# Redesigning a nanobody against a bacterial DUF2190 family protein

The target is a bacterial DUF2190 family protein: MAYEYDGDVIQYTPATGVAAGEAVVVGSIVGVASRPIAANELGNLNVEGIFSITAPAGVIAQGSKVYLYQGQAVTGSTGTAMGFAAKAKASGDATVSVLLVPGA

The starting nanobody, numbered sequentially along its chain, is: QVQLVESGGGLVRTGGSLRLSCAASGSTSGIVITKWYRQAPGLQREWIATIYISGYTRYASSVEGRFTGSRENEETVYLYLNNLEPEDTAVYYCEVFDVLQDTNYWGQGTQVTVSS

Backbone model:
Amino acid sequence: MAYEYDGDVIQYTPATGVAAGEAVVVGSIVGVASRPIAANELGNLNVEGIFSITAPAGVIAQGSKVYLYQGQAVTGSTGTAMGFAAKAKASGDATVSVLLVPGA
Amino acid sequence: QVQLVESGGGLVRTGGSLRLSCAASGSTSGIVITKWYRQAPGLQREWIATIYISGYTRYASSVEGRFTGSRENEETVYLYLNNLEPEDTAVYYCEVFDVLQDTNYWGQGTQVTVSS
Repeated sequence: MAYEYDGDVIQYTPATGVAAGEAVVVGSIVGVASRPIAANELGNLNVEGIFSITAPAGVIAQGSKVYLYQGQAVTGSTGTAMGFAAKAKASGDATVSVLLVPGA
Repeated sequence: QVQLVESGGGLVRTGGSLRLSCAASGSTSGIVITKWYRQAPGLQREWIATIYISGYTRYASSVEGRFTGSRENEETVYLYLNNLEPEDTAVYYCEVFDVLQDTNYWGQGTQVTVSS
């Protein structure tokens, strides 16, 4: 069997459609869809890797722990822990690069 | 810089157990992901387990239920190998990803040999 995955994805069947790049809470972890997933169809979520996630205004230092709350990567402990800022985010940046770390 | 040293490999009979250790030293505060791989002679390196800084773990289907990863602290993780079979014979490597250095590091490997 050829190598297809290294354990960095999970399968997911959403009740409503999931956009490409959208972060989704599954139990206690956060996954990111690389491609759109139609409602009620089986798709894949990445649970590892670096993804650009919408974030509110404000600075986030590299290595800061981030949580997914209402579709945005935020600091503080509200929401579901999703990982760490892979780069510093400037106050005016609309997104932050997030290294996904399940259960972070 | 991070240096990784795997240890705990050796010769064991079928059905036996080993505990592998991956010890990091140097500037280790950014290590957030540790992975275990193995490579048997003539085969491609195979991912077998991931241990996150959170303690969350994932396993390849070939080892799930038999191998258990755990984090001792920020610098050291273990991989418990149980119910070993001859097919588990390989060099076992650990790899870490450091989010502050934006890079990964590899150890040199530890040999596991499972005899009939």

None of these binders has been made or tested, so every structure and binding effect is a prediction.

## S54K

What does S54K do to target engagement? It probably weakens it greatly. In CDR2, the binder's S54 hydrogen-bonds to the backbone of target P102 and rests against G103. Lysine lacks that short hydroxyl group, but the variant cannot be placed reliably on the target, so the cause is uncertain. The starting design remains the template.

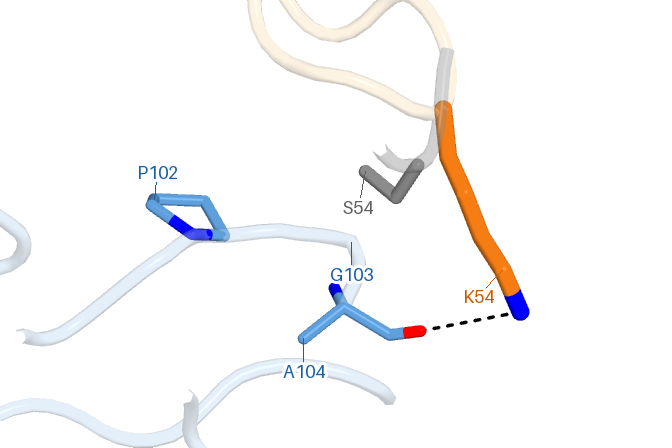
S54K is shown near target P102, G103 and A104, with the old side chain gray, the new one orange and target residues blue. Throughout, dashed lines are the polar contacts of just the one model drawn; some don't hold up in repeat predictions, and the text doesn't count them.

## F97L

Which binds more tightly, the F97L variant or the template? The template does, by a wide predicted margin. The binder's F97, in CDR3, lies against target L99. With leucine, no dependable complex emerges, suggesting that a smaller hydrophobic group cannot stand in for the ring.

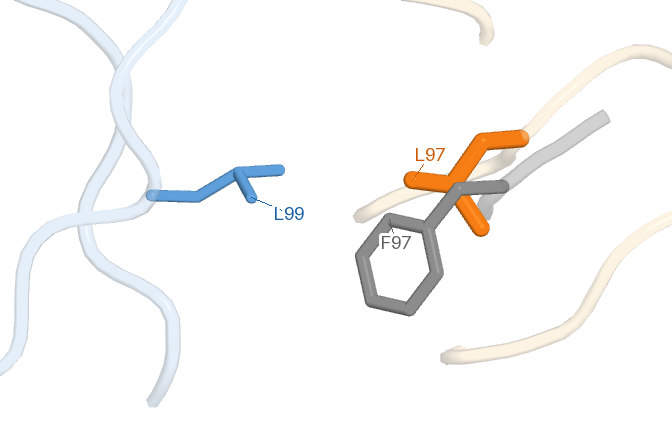
F97L is shown beside target L99.

## V99F/Q101I

Would ordering V99F/Q101I give you a better binder? Yes, it is predicted to be far better, and it becomes the template.

In CDR3, V99 touches target L99 and makes a backbone hydrogen bond to target Q62. F99 gives up that bond but spreads across target G63, F84, A86 and L99. Binder position 101 makes no lasting contact before or after. Covering more nonpolar surface plausibly explains the gain, although neither replacement is tried alone.

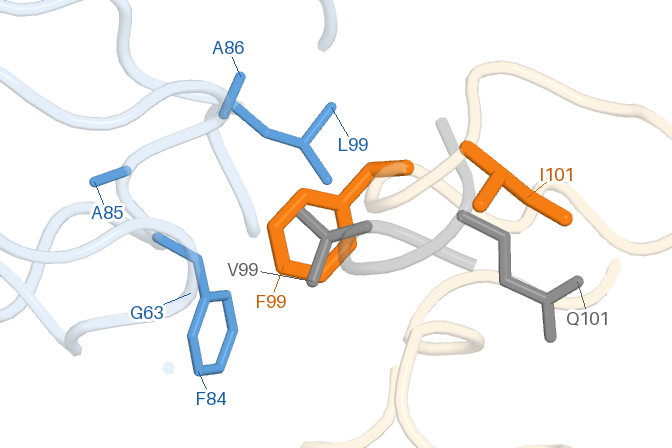
V99F/Q101I is shown with target G63, F84, A85, A86 and L99.

## S54L

Does S54L weaken binding? Yes, predicted binding falls sharply. Leucine reaches target G103 and A104 but forfeits serine's hydrogen bond to P102, and the binder's R58 loses its packing against target G7. The new nonpolar contact apparently does not repay these losses.

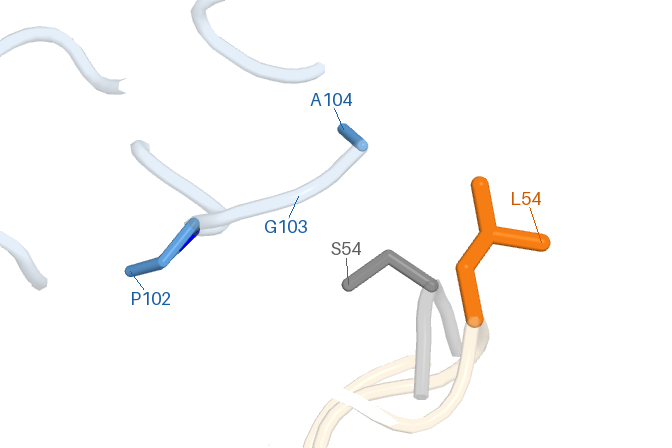
S54L is shown near target P102, G103 and A104.

## F97K

With F97K, is binding tightened or loosened? It is greatly loosened in the prediction. The template's F97 only grazes target I50 and L99, yet the lysine variant finds no convincing fit. A charge probably suits these hydrophobic neighbors poorly, and since leucine also fares badly, the ring's shape may matter too.

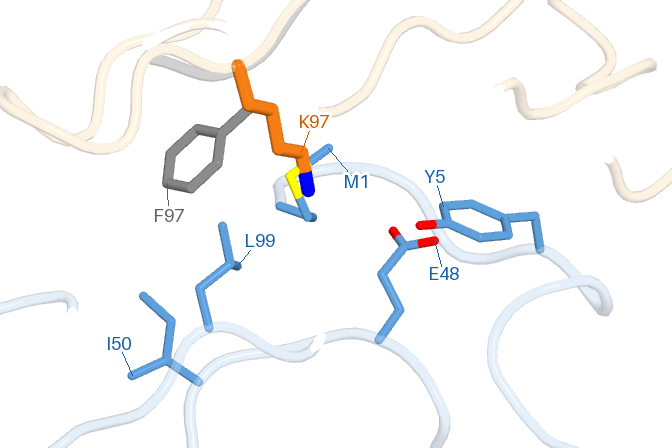
F97K is overlaid on the template's pose, with target M1, Y5, E48, I50 and L99.

## Y56M/F99V

Can you tell whether Y56M/F99V damages the interface? Yes, binding is expected to suffer, so the template stays.

In CDR2, M56 keeps tyrosine's contact with target P102 and adds I29. Back at binder position 99, valine regains the backbone bond to target Q62 and touches F84 and L99, but leaves G63 and A86. Elsewhere, binder I33 gains contact with target V101, while binder L100 stops packing against Q62. Losing the ring may be the cost, but this pair cannot establish that.

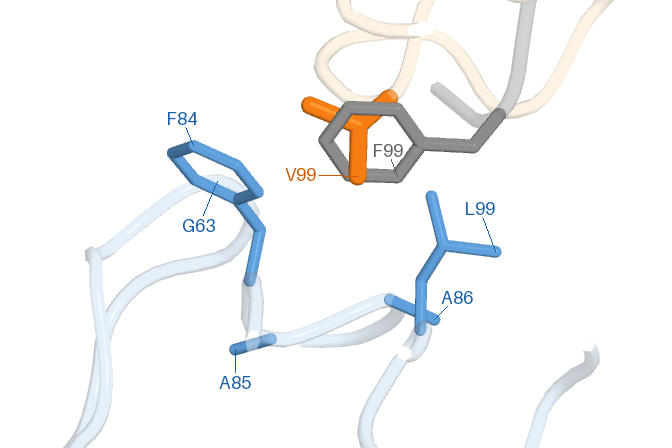
The F99V replacement is shown with target G63, F84, A85, A86 and L99.

## V32I

What would you predict for engagement after V32I? It is probably much weaker. In CDR1, V32 sits against target F84 and V101, and isoleucine keeps both while adding target L99. These contacts do not explain the drop, though crowding is one possibility.

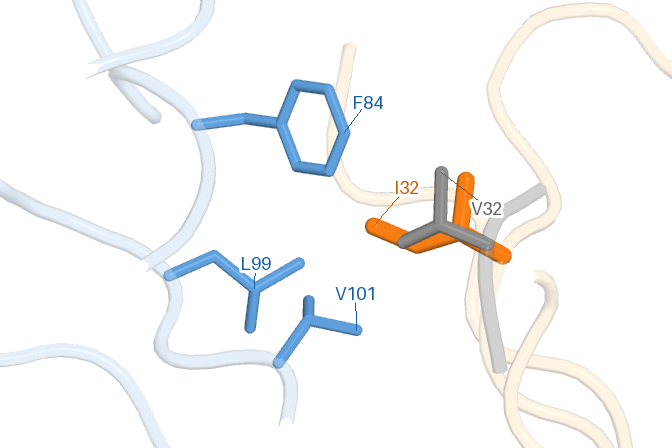
V32I is shown with target F84, L99 and V101.

## K35I

Between the K35I variant and the template, which holds the target more tightly? The prediction strongly favors the template. Its CDR1 residue K35 forms a salt bridge with target E48. Isoleucine cannot pair with that charge, which may be why the variant has no well-defined binding position.

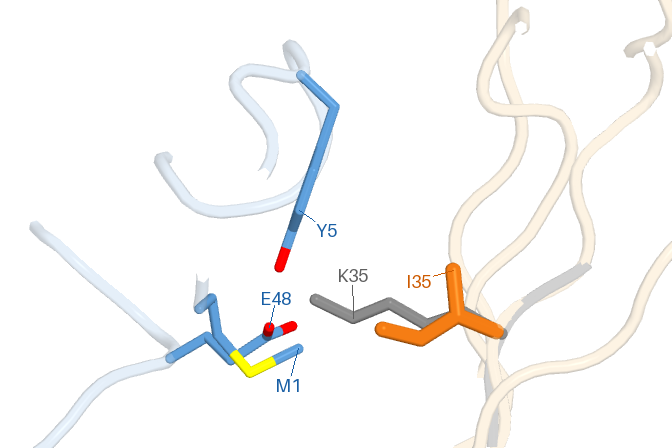
K35I is overlaid on the template's pose, with target M1, Y5 and E48.

## S54K with V99F/Q101I in place

Would ordering S54K on this template give you a better binder? Yes, a better one is predicted, and it becomes the template.

Lysine trades serine's bond to target P102 and contact with G103 for contact with A104, while binder I33 gains contact with target V101. The contacts alone do not clearly explain the gain. The same replacement fares badly on the starting design, so perhaps the altered CDR3 anchors the binder well enough to accommodate it.

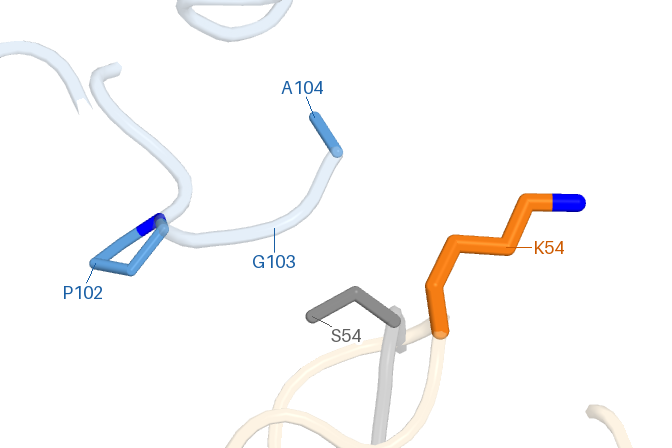
S54K is shown beside target P102, G103 and A104.

## I33V/K54S

Does I33V/K54S weaken binding? Yes, the computed loss is large. In CDR1, the shorter V33 no longer holds contact with target V101, while S54 recovers its bond to target P102 and contact with G103 in place of A104. The pair undoes the last gain and trims a hydrophobic contact, so both replacements may contribute.

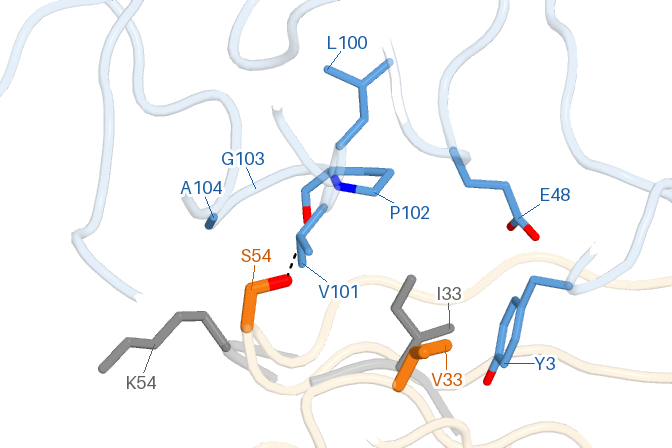
I33V/K54S is shown with target Y3, E48, L100, V101, P102, G103 and A104.

## Y52D

Does Y52D tighten or loosen the binder's hold? It loosens it severely, going by the prediction. In CDR2, Y52 hydrogen-bonds to target E48 and nestles against E48, V101 and P102. Aspartate removes the ring and would bring a negative charge near E48, plausible reasons why no reliable complex appears.

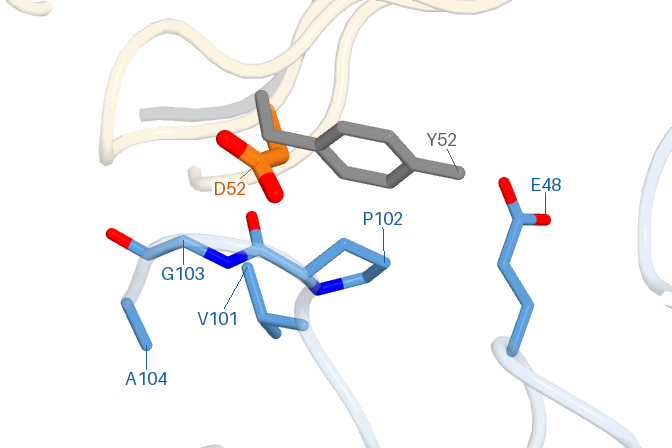
Y52D is overlaid on the template's pose, with target E48 and V101 through A104.

## Y52W

Can you say whether Y52W harms the interface? Yes, predicted binding suffers badly, and the variant's placement is uncertain. Tryptophan is aromatic but bulkier, and it lacks the hydroxyl that tyrosine offers target E48. Together with Y52D, this suggests that the site needs tyrosine's particular size and hydrogen bonding.

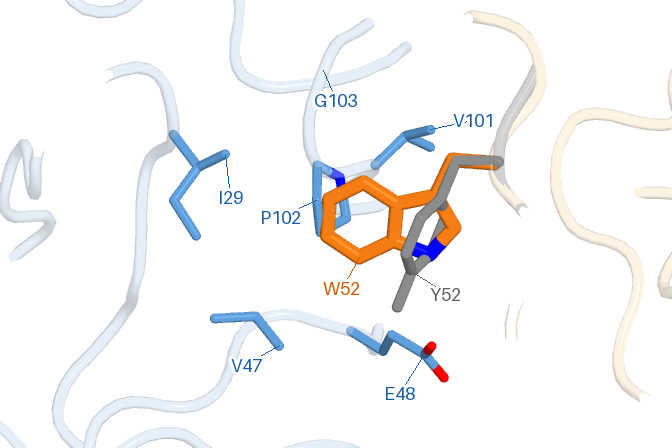
Y52W is overlaid on the template's pose, with target I29, V47, E48, V101, P102 and G103.

## I33V

What follows for engagement from I33V alone? It is expected to be much weaker. Binder I33 touches target V101, and with one carbon fewer, the variant settles into no trustworthy arrangement. With K54 retained, this points to the reach of isoleucine itself.

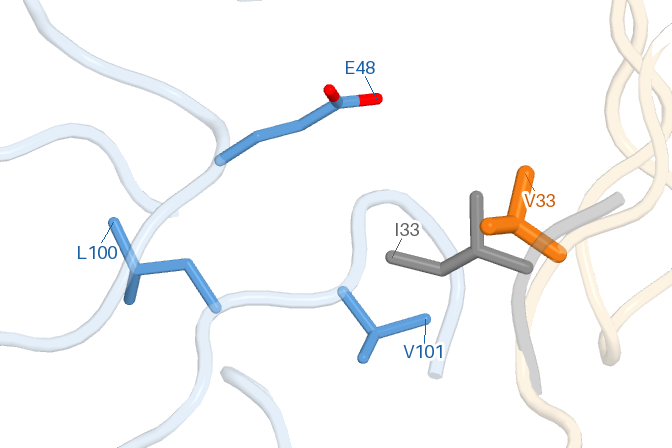
I33V is shown with target E48, L100 and V101.

## L100P

Which binds more tightly, the template or its L100P variant? The template is far ahead in the prediction. The binder's L100, in CDR3, meets target Q62 through both packing and a backbone hydrogen bond. Proline restricts the backbone and has no amide hydrogen, so it may distort this loop, though the modelled complex is too uncertain to show how.

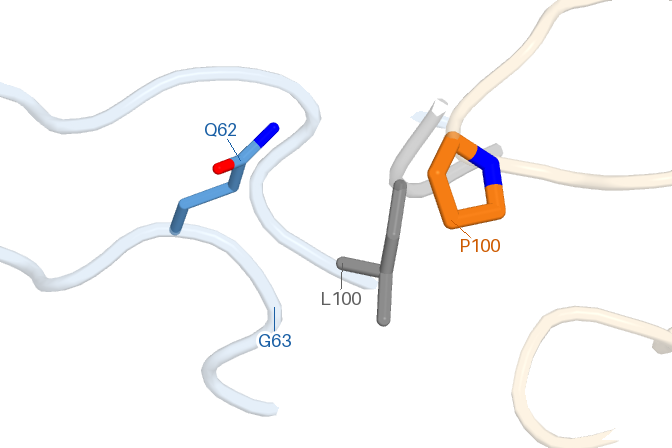
The binder's L100P is shown beside target Q62 and G63.

## Y56M

Would you get a better binder by ordering Y56M alone? Yes, the prediction improves, and M56 joins the template. Both side chains touch target I29, P102 and G103, so the contacts leave the gain unexplained, though flexible methionine may fit them more comfortably. This also makes F99V the likelier liability in Y56M/F99V.

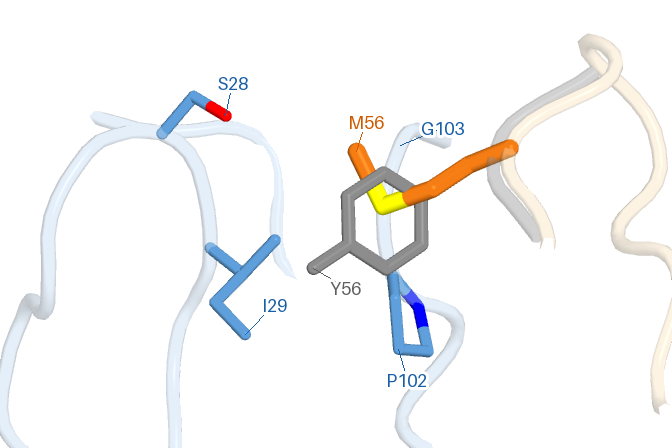
Y56M is shown with target S28, I29, P102 and G103.

## I33V/T50D

Does I33V/T50D weaken binding? Yes, it is predicted to weaken it greatly, leaving no credible bound arrangement. In the template, I33 contacts target V101 and the CDR2 residue T50 just brushes target E48. Aspartate might repel E48, but I33V is already costly alone, so the effect of T50D is unknown.

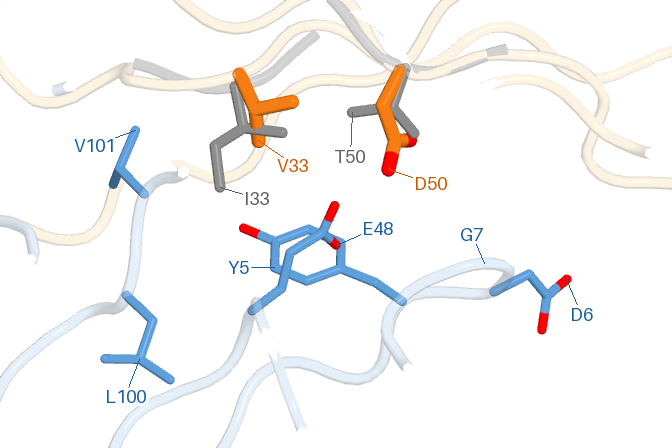
I33V/T50D is overlaid on the template's pose, with target Y5, D6, G7, E48, L100 and V101.

## What this target wants from a binder

The best design carries S54K/Y56M/V99F/Q101I and is predicted to bind far better than the starting nanobody: QVQLVESGGGLVRTGGSLRLSCAASGSTSGIVITKWYRQAPGLQREWIATIYIKGMTRYASSVEGRFTGSRENEETVYLYLNNLEPEDTAVYYCEVFDFLIDTNYWGQGTQVTVSS

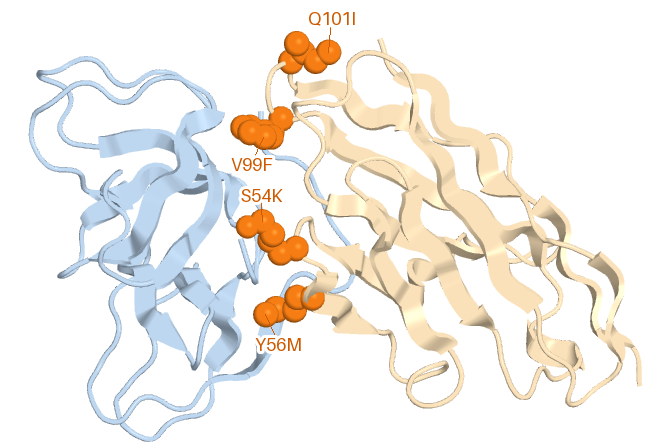
The final complex shows the target in pale blue, the binder in pale orange and the changed side chains as orange spheres.

The predictions favor closely fitted hydrophobic side chains over the target's I50, F84, A86, L99 and V101. On the binder, that means phenylalanine at 97 and probably 99, valine at 32 and isoleucine at 33. Target E48 is best met by the binder's positive K35 and hydrogen-bonding Y52.

Around these, the predictions favor binder L100 against target Q62 and methionine at 56 against target I29, P102 and G103. Lysine at 54 helps only with V99F/Q101I in place, and it ends up near the like charge of target K65. Binder W47 lies against target D6 and G7, and binder R58 bonds to the backbone of G7 and V9, but neither is varied.

The predictions argue against replacing the rings at 52 and 97, removing the charge at 35, or placing leucine at 54 or proline at 100. Even a single carbon added at 32 or removed at 33 carries a large predicted cost.